Scientist: A histidine sits on a strand in this site, with a second histidine and hydrophobic side chains nearby. It belongs to our target, PTS glucose transporter subunit IIA from Bacillota.

The target sequence is: MFDFLKKKKEEKAPVDNGVLYPAAEGRLLNIEDVPDEVFSKKMMGDGYAVEPSANTFYSPCDGKVSLIPETLHAVGITADTGAEVLIHIGMDTVNLKGEGFTAKVKEGDVVKAGDPLVEADLDAIRDKVPSTITPVIITNIDEYDIVSLDLEGDRSTPCLQYKKK

The starting 66-residue minibinder is: MEELVEFLSSLPRSEAARILFEMVRNKAIEDYTDEEMEEIFKRVMPGKDSSTQLFLFRLALRRRRR

In silico complex, binder last:
Amino acid sequence: MFDFLKKKKEEKAPVDNGVLYPAAEGRLLNIEDVPDEVFSKKMMGDGYAVEPSANTFYSPCDGKVSLIPETLHAVGITADTGAEVLIHIGMDTVNLKGEGFTAKVKEGDVVKAGDPLVEADLDAIRDKVPSTITPVIITNIDEYDIVSLDLEGDRSTPCLQYKKK
Amino acid sequence: MEELVEFLSSLPRSEAARILFEMVRNKAIEDYTDEEMEEIFKRVMPGKDSSTQLFLFRLALRRRRR
Repeated sequence: MFDFLKKKKEEKAPVDNGVLYPAAEGRLLNIEDVPDEVFSKKMMGDGYAVEPSANTFYSPCDGKVSLIPETLHAVGITADTGAEVLIHIGMDTVNLKGEGFTAKVKEGDVVKAGDPLVEADLDAIRDKVPSTITPVIITNIDEYDIVSLDLEGDRSTPCLQYKKK
Repeated sequence: MEELVEFLSSLPRSEAARILFEMVRNKAIEDYTDEEMEEIFKRVMPGKDSSTQLFLFRLALRRRRR
């Protein structure tokens, strides 16, 4: 009885430990290398960044969409662990007012790691903003420890591991 | 308000930003409404170069509310 029920629950991510997958195809970077000091000095949280080479931005984790502004340049995910994850597509992309962006989800949607969130036409955008480098951060970082980063992997493996303090 | 704006405006922009985000994060701004804090941010961090940072500051203010 308990073993059967335990197997069903084990298909969910552990509450106290979590991972983030790369949110896009591209080059993974330390957050300190993002060309905006609010991100690079961790004023909004800690995580990693990706310099995207393709147009699709994916959920880095299992969770629920908590934020998608009308400008579509960012997505917030409440991970199943409780981590508040922000994917911020490029720099100054709020000023594009949604031009070049297409939503694939809406607020309240349940997502799994690897589900598409937003398409961004990088060729249309790249000349209009200072950077397409995309931070992916845990904004409630006071509640967690980042325990590892792997900037050399691809989208099939986690790039960040964290645990609840 | 005017003294805080004057002080923060005398600092390098990155230091002023760090202080503003830390004040919101640490809830050291209970005497100010979200609207007042946004006004302080805009006066201290003027111009189009700060549009990403203004978006993030608004998000930080939203998180502070329960």

How do they meet?

Colleague: That histidine is the target's H88. Binder helix 4 lays F55 against it, with L56 and L59 on neighbouring hydrophobic residues, while helix 2 covers the target's M43. All structures and binding effects here are computational judgements from a prediction model, not measurements. Each mutant is built on the reference, the best design so far, and compared with it.

Scientist: Does D49Y with A60H reduce the binder's affinity?

Colleague: Yes, predicted affinity decreases, so the reference stays. Binder loop position 49 has no lasting target contact either way. H60 rests against the target's M44, which alanine only grazes, and binder Q53 gains a hydrogen bond to the target's D36. These added contacts don't explain the decline.

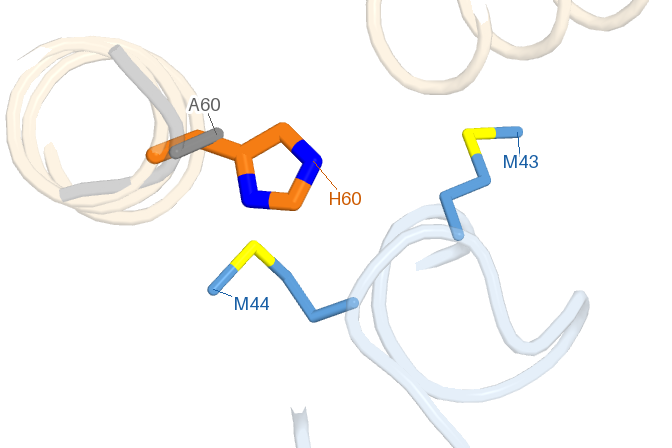
A60H beside M43 and M44, with the old side chain gray, the new one orange and target residues blue. Here and below, any dashes link polar atoms that lie close in one sampled model; a bond that most other predictions lack is treated as absent in the text.

Scientist: Is the interaction likely to be reinforced by R18Y, R25D, F55L and R63L?

Colleague: No, it is likely to be severely undermined, and the model cannot place this mutant reliably. The original residues meet the target's M43, D142, H88 region and T139, respectively. Aspartate at 25 could repel D142 where arginine forms a salt bridge, but no mutation can be singled out.

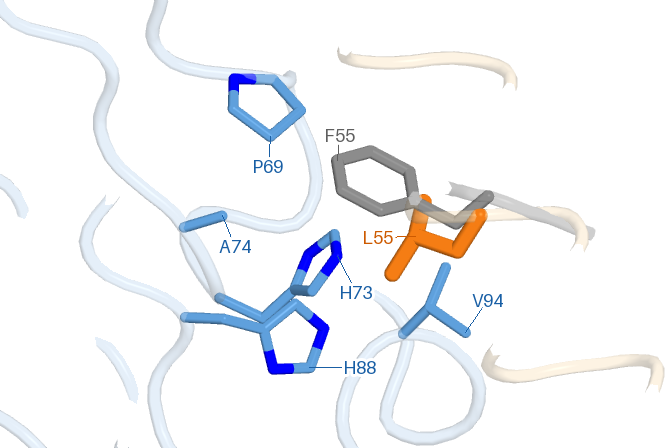
F55L with target residues P69, H73, A74, H88 and V94.

Scientist: Do A28M and F55W confer improved recognition?

Colleague: Yes, predicted recognition improves, and this becomes the reference. Binder W55 keeps phenylalanine's contacts with the target's P69, H73, A74 and H88, and also reaches L67, L86 and V94. The broader ring may fill this surface better, though M28, a loop residue without persistent target contact, could also contribute.

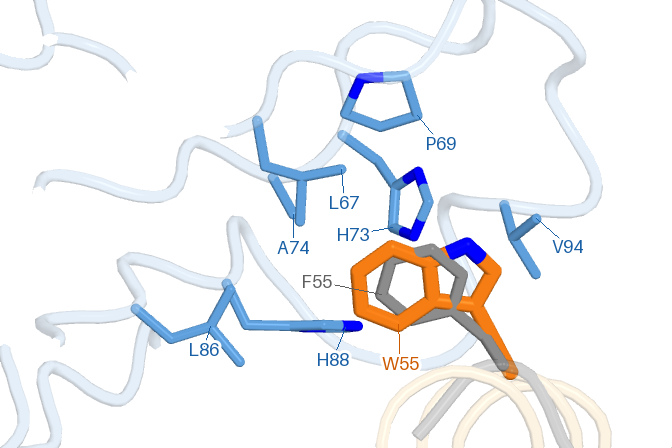
F55W among target residues L67, P69, H73, A74, L86, H88 and V94.

Scientist: How do R18Q and L59F alter recognition?

Colleague: Predicted recognition is essentially unchanged, so neither is kept. Binder Q18 still touches the target's M43 and removes a positive charge near its K41. F59 meets the same target residues as leucine: M44, L67 and L86. Both positions appear to have some latitude.

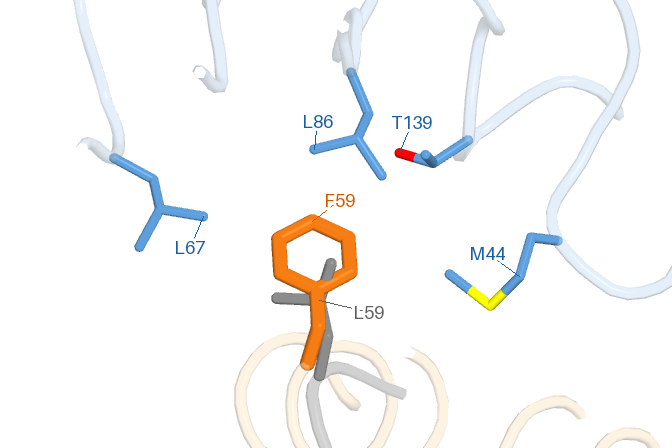
L59F with target residues M44, L67, L86 and T139.

Scientist: Would you expect P46N to help the binder engage?

Colleague: Yes, it should help, and N46 joins the reference. Neither residue holds a target contact from this binder loop, so contacts offer no explanation. Replacing a rigid proline might let the loop settle more comfortably before helix 4.

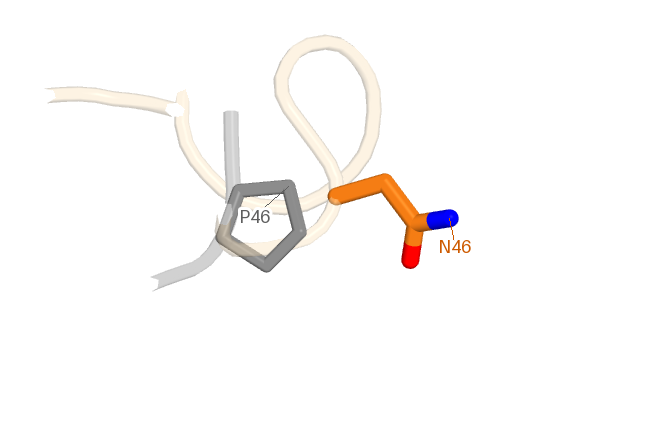
P46N, with no target residue close enough to be drawn.

Scientist: Does L56D with L59I reduce affinity?

Colleague: Yes, predicted affinity falls sharply, and both are discarded. Binder I59 keeps leucine's partners. D56 gains a hydrogen bond to the target's H88 and still touches M44, but loses V38 and F39. Burying a carboxylate in hydrophobic surroundings plausibly costs more than that bond repays, though I59 may share the blame.

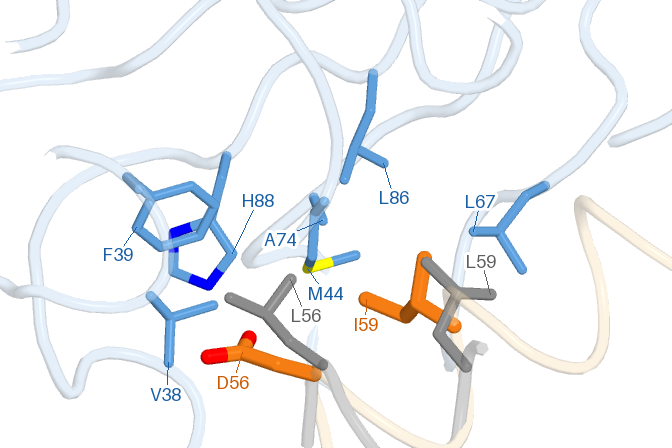
L56D and L59I with target residues V38, F39, M44, L67, A74, L86 and H88.

Scientist: Is the interaction likely to be reinforced by F21I?

Colleague: No, it is likely to be greatly weakened, so F21 stays. From binder helix 2, its ring spans the target's V38, M43 and M44. Isoleucine misses M44, and binder R25 loses its salt bridge to D142. I infer that this patch needs the ring's reach as well as its hydrophobicity.

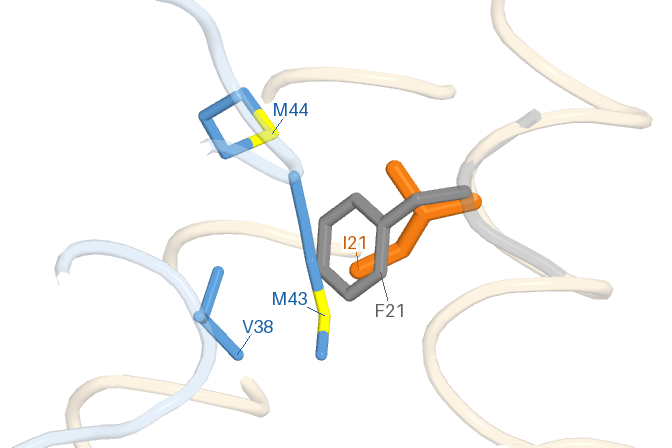
F21I against target residues V38, M43 and M44.

Scientist: Do Q53S and R63M confer improved recognition?

Colleague: No, recognition is predicted to be about the same, and the reference stands. On binder helix 4, S53 gives up the hydrogen bond to the target's D36, and M63 the one to T139. Both now only brush the surface, suggesting those polar links are dispensable.

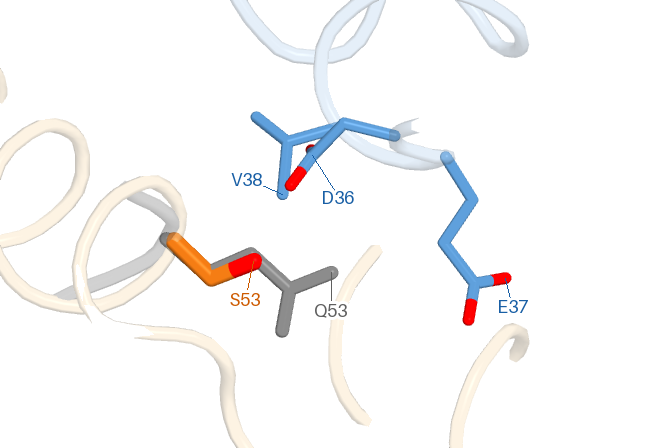
Q53S near target residues D36, E37 and V38.

Scientist: How do S50K and L56I alter recognition?

Colleague: Predicted recognition worsens greatly, so neither is retained. In the binder's loop, K50 loses serine's hydrogen bond to the target's D36 and forms no stable replacement, despite the complementary charge. I56 keeps leucine's partners and adds H88, although its branching near the backbone may suit the helix poorly. Either could be responsible.

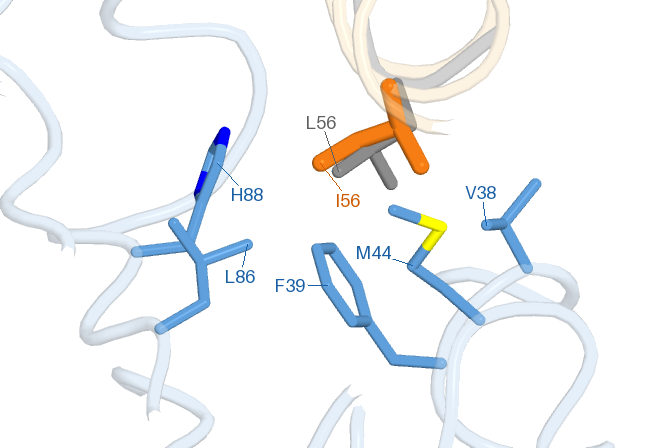
L56I with target residues V38, F39, M44, L86 and H88.

Scientist: Would you expect S50Y to help engagement?

Colleague: No, it should hinder engagement, so serine stays. The target's D36 loses its hydrogen bonds from both binder position 50 and Q53. Tyrosine has a hydroxyl too, but probably holds it too far from the backbone to stand in for serine.

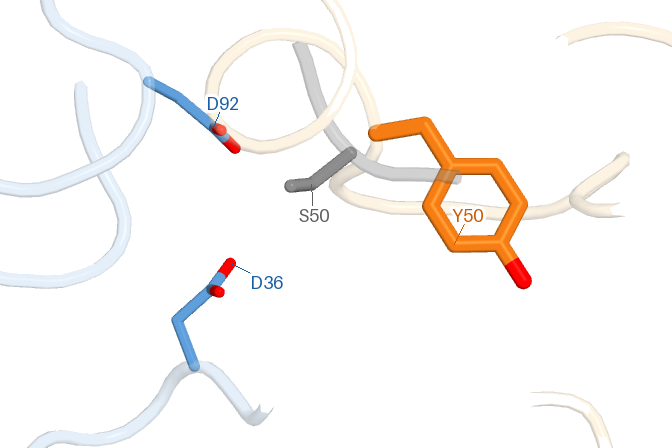
S50Y with target residues D36 and D92.

Scientist: Does R18M reduce affinity?

Colleague: No, predicted affinity holds steady, and the reference is unchanged. Binder M18 lies against the target's M43, as arginine does, and also touches K41. Arginine's charge seems unnecessary here.

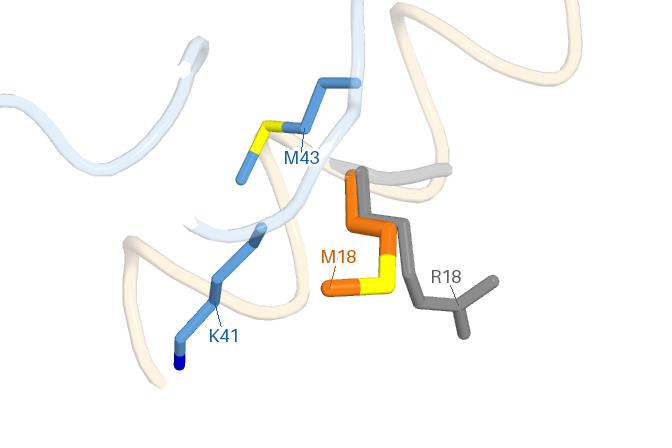
R18M beside target residues K41 and M43.

Scientist: Is the interaction likely to be reinforced by F21W and W55E?

Colleague: No, it is likely to be badly undermined, and both are dropped. Binder W21 keeps phenylalanine's partners, but E55 retains only the target's H73 and V94, losing P69, A74, L86 and H88. The binder shifts, and its A17 and R18 leave M43. Swapping a broad ring for a charge is the likelier cause, although W21 might also crowd the interface.

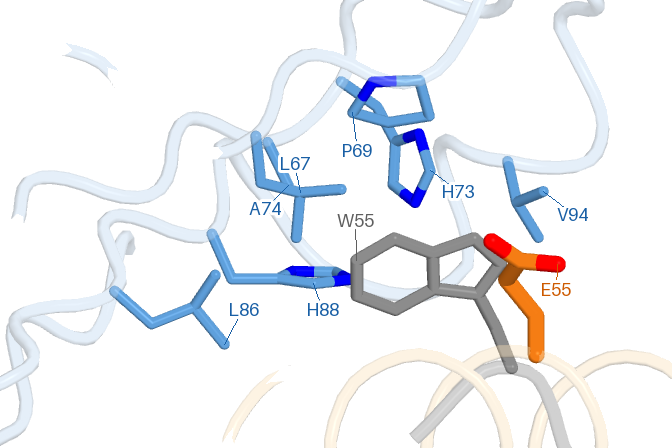
W55E among target residues L67, P69, H73, A74, L86, H88 and V94.

Scientist: Does L56A confer improved recognition?

Colleague: No, predicted recognition is largely unaffected, and leucine stays. Binder A56 keeps the target's M44 but no longer reaches V38 or F39. Those contacts are evidently expendable, so their loss alone probably doesn't explain the L56D mutant; the introduced charge remains a better suspect.

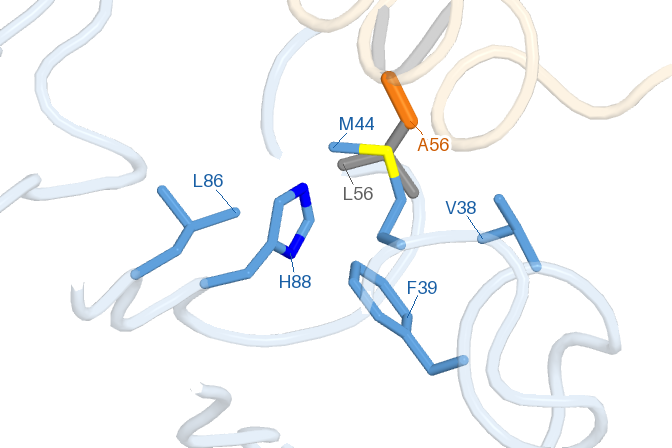
L56A with target residues V38, F39, M44, L86 and H88.

Scientist: How do A17M and N26K alter recognition?

Colleague: Predicted recognition improves, and both helix 2 mutations enter the reference. Binder M17 meets the target's M43 as alanine does, perhaps covering it more fully with its flexible, nonpolar chain. Position 26 has no sustained target contact before or after, but an indirect contribution remains possible.

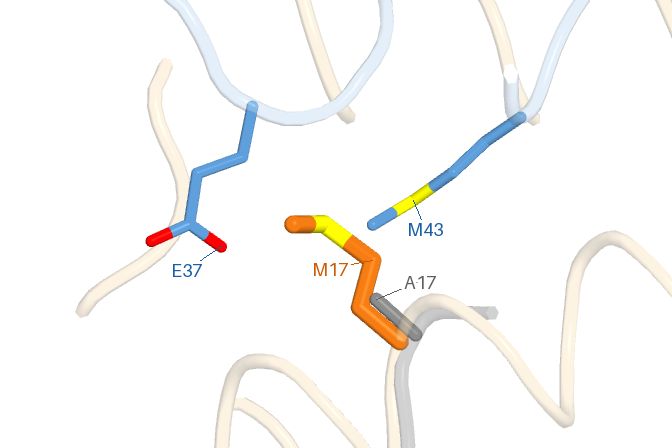
A17M near target residues E37 and M43.

Scientist: Would you expect W55L to help engagement?

Colleague: No, it should hinder engagement severely, so tryptophan stays. Binder L55 keeps only the target's V94, abandoning P69, H73, A74 and H88. The binder shifts, and new salt bridges to the target's E37 and E84 don't rescue it. This lone mutation suggests that hydrophobicity is insufficient without a broad, flat side chain.

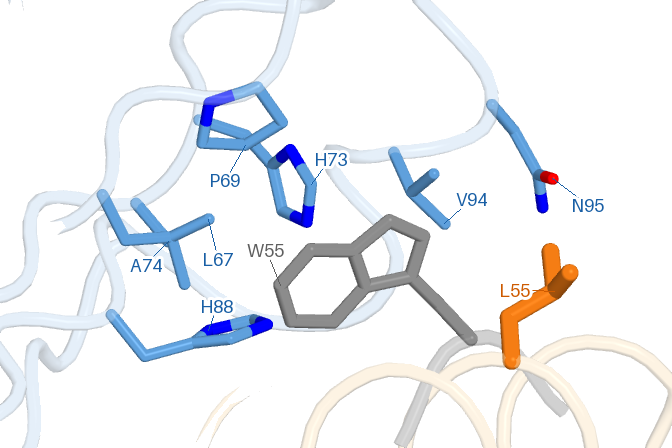
W55L with target residues L67, P69, H73, A74, H88, V94 and N95.

Scientist: Does R25K with W55F reduce affinity?

Colleague: No, predicted affinity is about level, and the reference stands. Binder K25 touches the target's D142 without arginine's salt bridge. F55 loses P69 but holds H73, A74, H88 and V94. Either aromatic ring seems adequate here, which cautions against crediting tryptophan alone for the earlier gain.

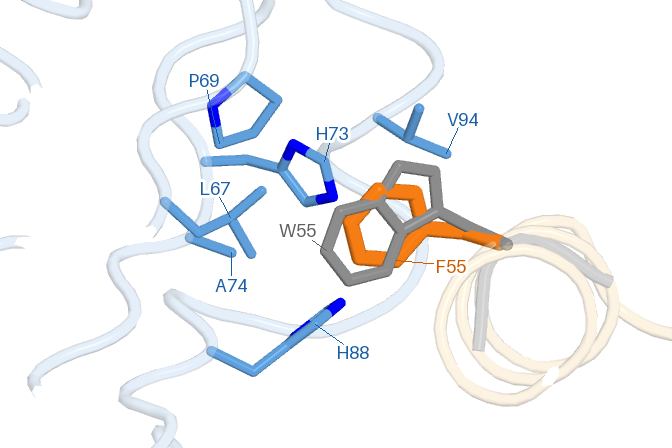
W55F with target residues L67, P69, H73, A74, H88 and V94.

Scientist: Is the interaction likely to be reinforced by S51A and R63P?

Colleague: No, it is likely left much as it is, and neither is adopted. Binder A51 loses serine's side-chain hydrogen bonds to the target's D92 and N95, but bonds to D92 through its backbone. P63 loses the link to T139. Proline disrupts helices, yet may be tolerated this near the binder's end.

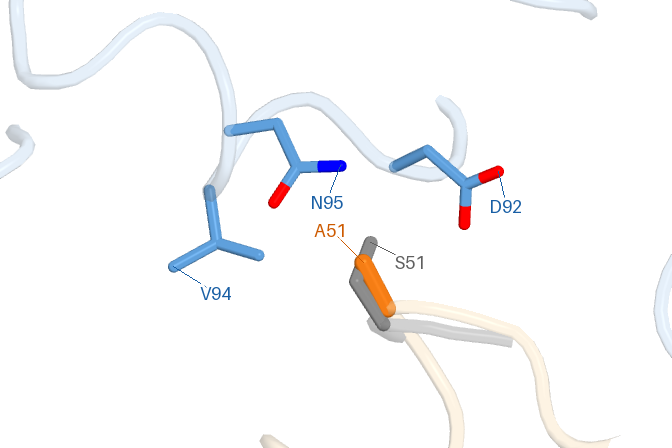
S51A beside target residues D92, V94 and N95.

Scientist: Do R18L and Q53Y confer improved recognition?

Colleague: No, predicted recognition is far worse, and both are rejected. Binder L18 still meets the target's M43, and Y53 keeps glutamine's contacts with D36 and V38. Nearby, however, binder S50 loses its hydrogen bond to D36, and S51 its bond to D92. Since position 18 tolerates other replacements, I suspect the bulky tyrosine unsettles the start of helix 4.

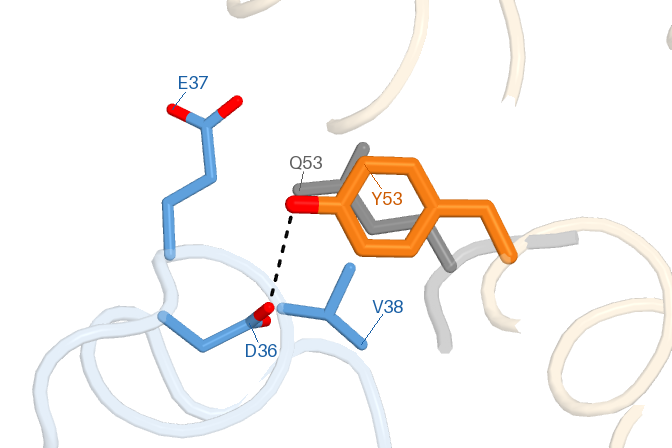
Q53Y with target residues D36, E37 and V38.

Scientist: How do S10T, S14V, S50T and R64A alter recognition?

Colleague: Predicted recognition improves, and all are carried forward. Binder T50 preserves the hydrogen bond to the target's D36. On helix 2, V14 trades serine's hydrogen bonds with E37 and K41 for packing against E37, which also gains a salt bridge from binder R13 and a hydrogen bond from Q53. Positions 10 and 64 make no regular target contact. The richer network around E37 may help, but no mutation earns individual credit.

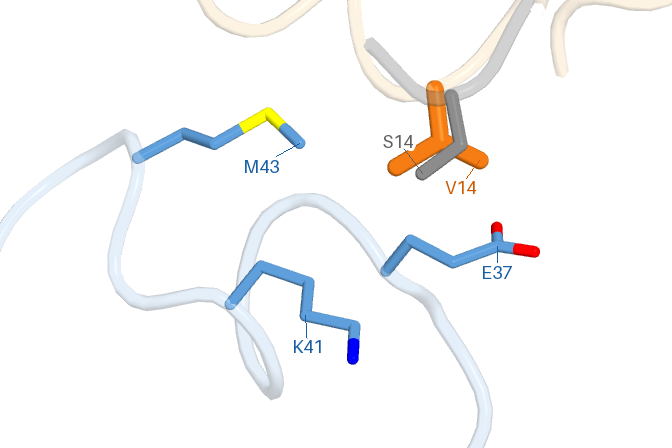
S14V with target residues E37, K41 and M43.

Scientist: Which design comes out best overall?

Colleague: That one, with a confidently modelled interface and far better predicted binding than the start. It carries S10T, S14V, A17M, N26K, A28M, P46N, S50T, F55W and R64A.

Its sequence is: MEELVEFLSTLPRVEAMRILFEMVRKKMIEDYTDEEMEEIFKRVMNGKDTSTQLWLFRLALRRARR

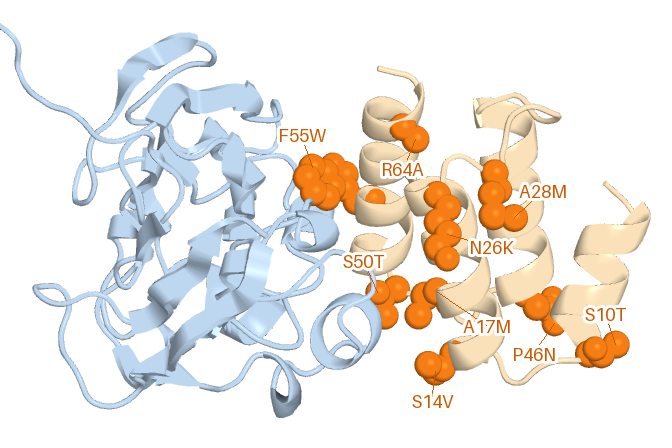
The final complex, with the target pale blue, the binder pale orange and side chains that differ from the start as orange spheres.

Scientist: So what does this target want from a binder?

Colleague: The predictions favor aromatic anchors: tryptophan or phenylalanine at binder position 55, against the target's H73, A74, H88 and V94, and phenylalanine at 21, across V38, M43 and M44. Around them, they favor nonpolar residues at binder positions 17, 56 and 59, with alanine sufficient at 56. Binder position 50 suits serine or threonine, reaching the target's D36, while binder T52 hydrogen-bonds to D92. Binder positions 18, 25, 51 and 63 allow some variation, and changes away from the interface, such as P46N, can help.

The predictions argue most directly against leucine at 55, isoleucine at 21 and tyrosine at 50. Less certainly, because those mutations have companions, they disfavor acidic residues at 55 or 56, lysine at 50 and a bulky ring at 53.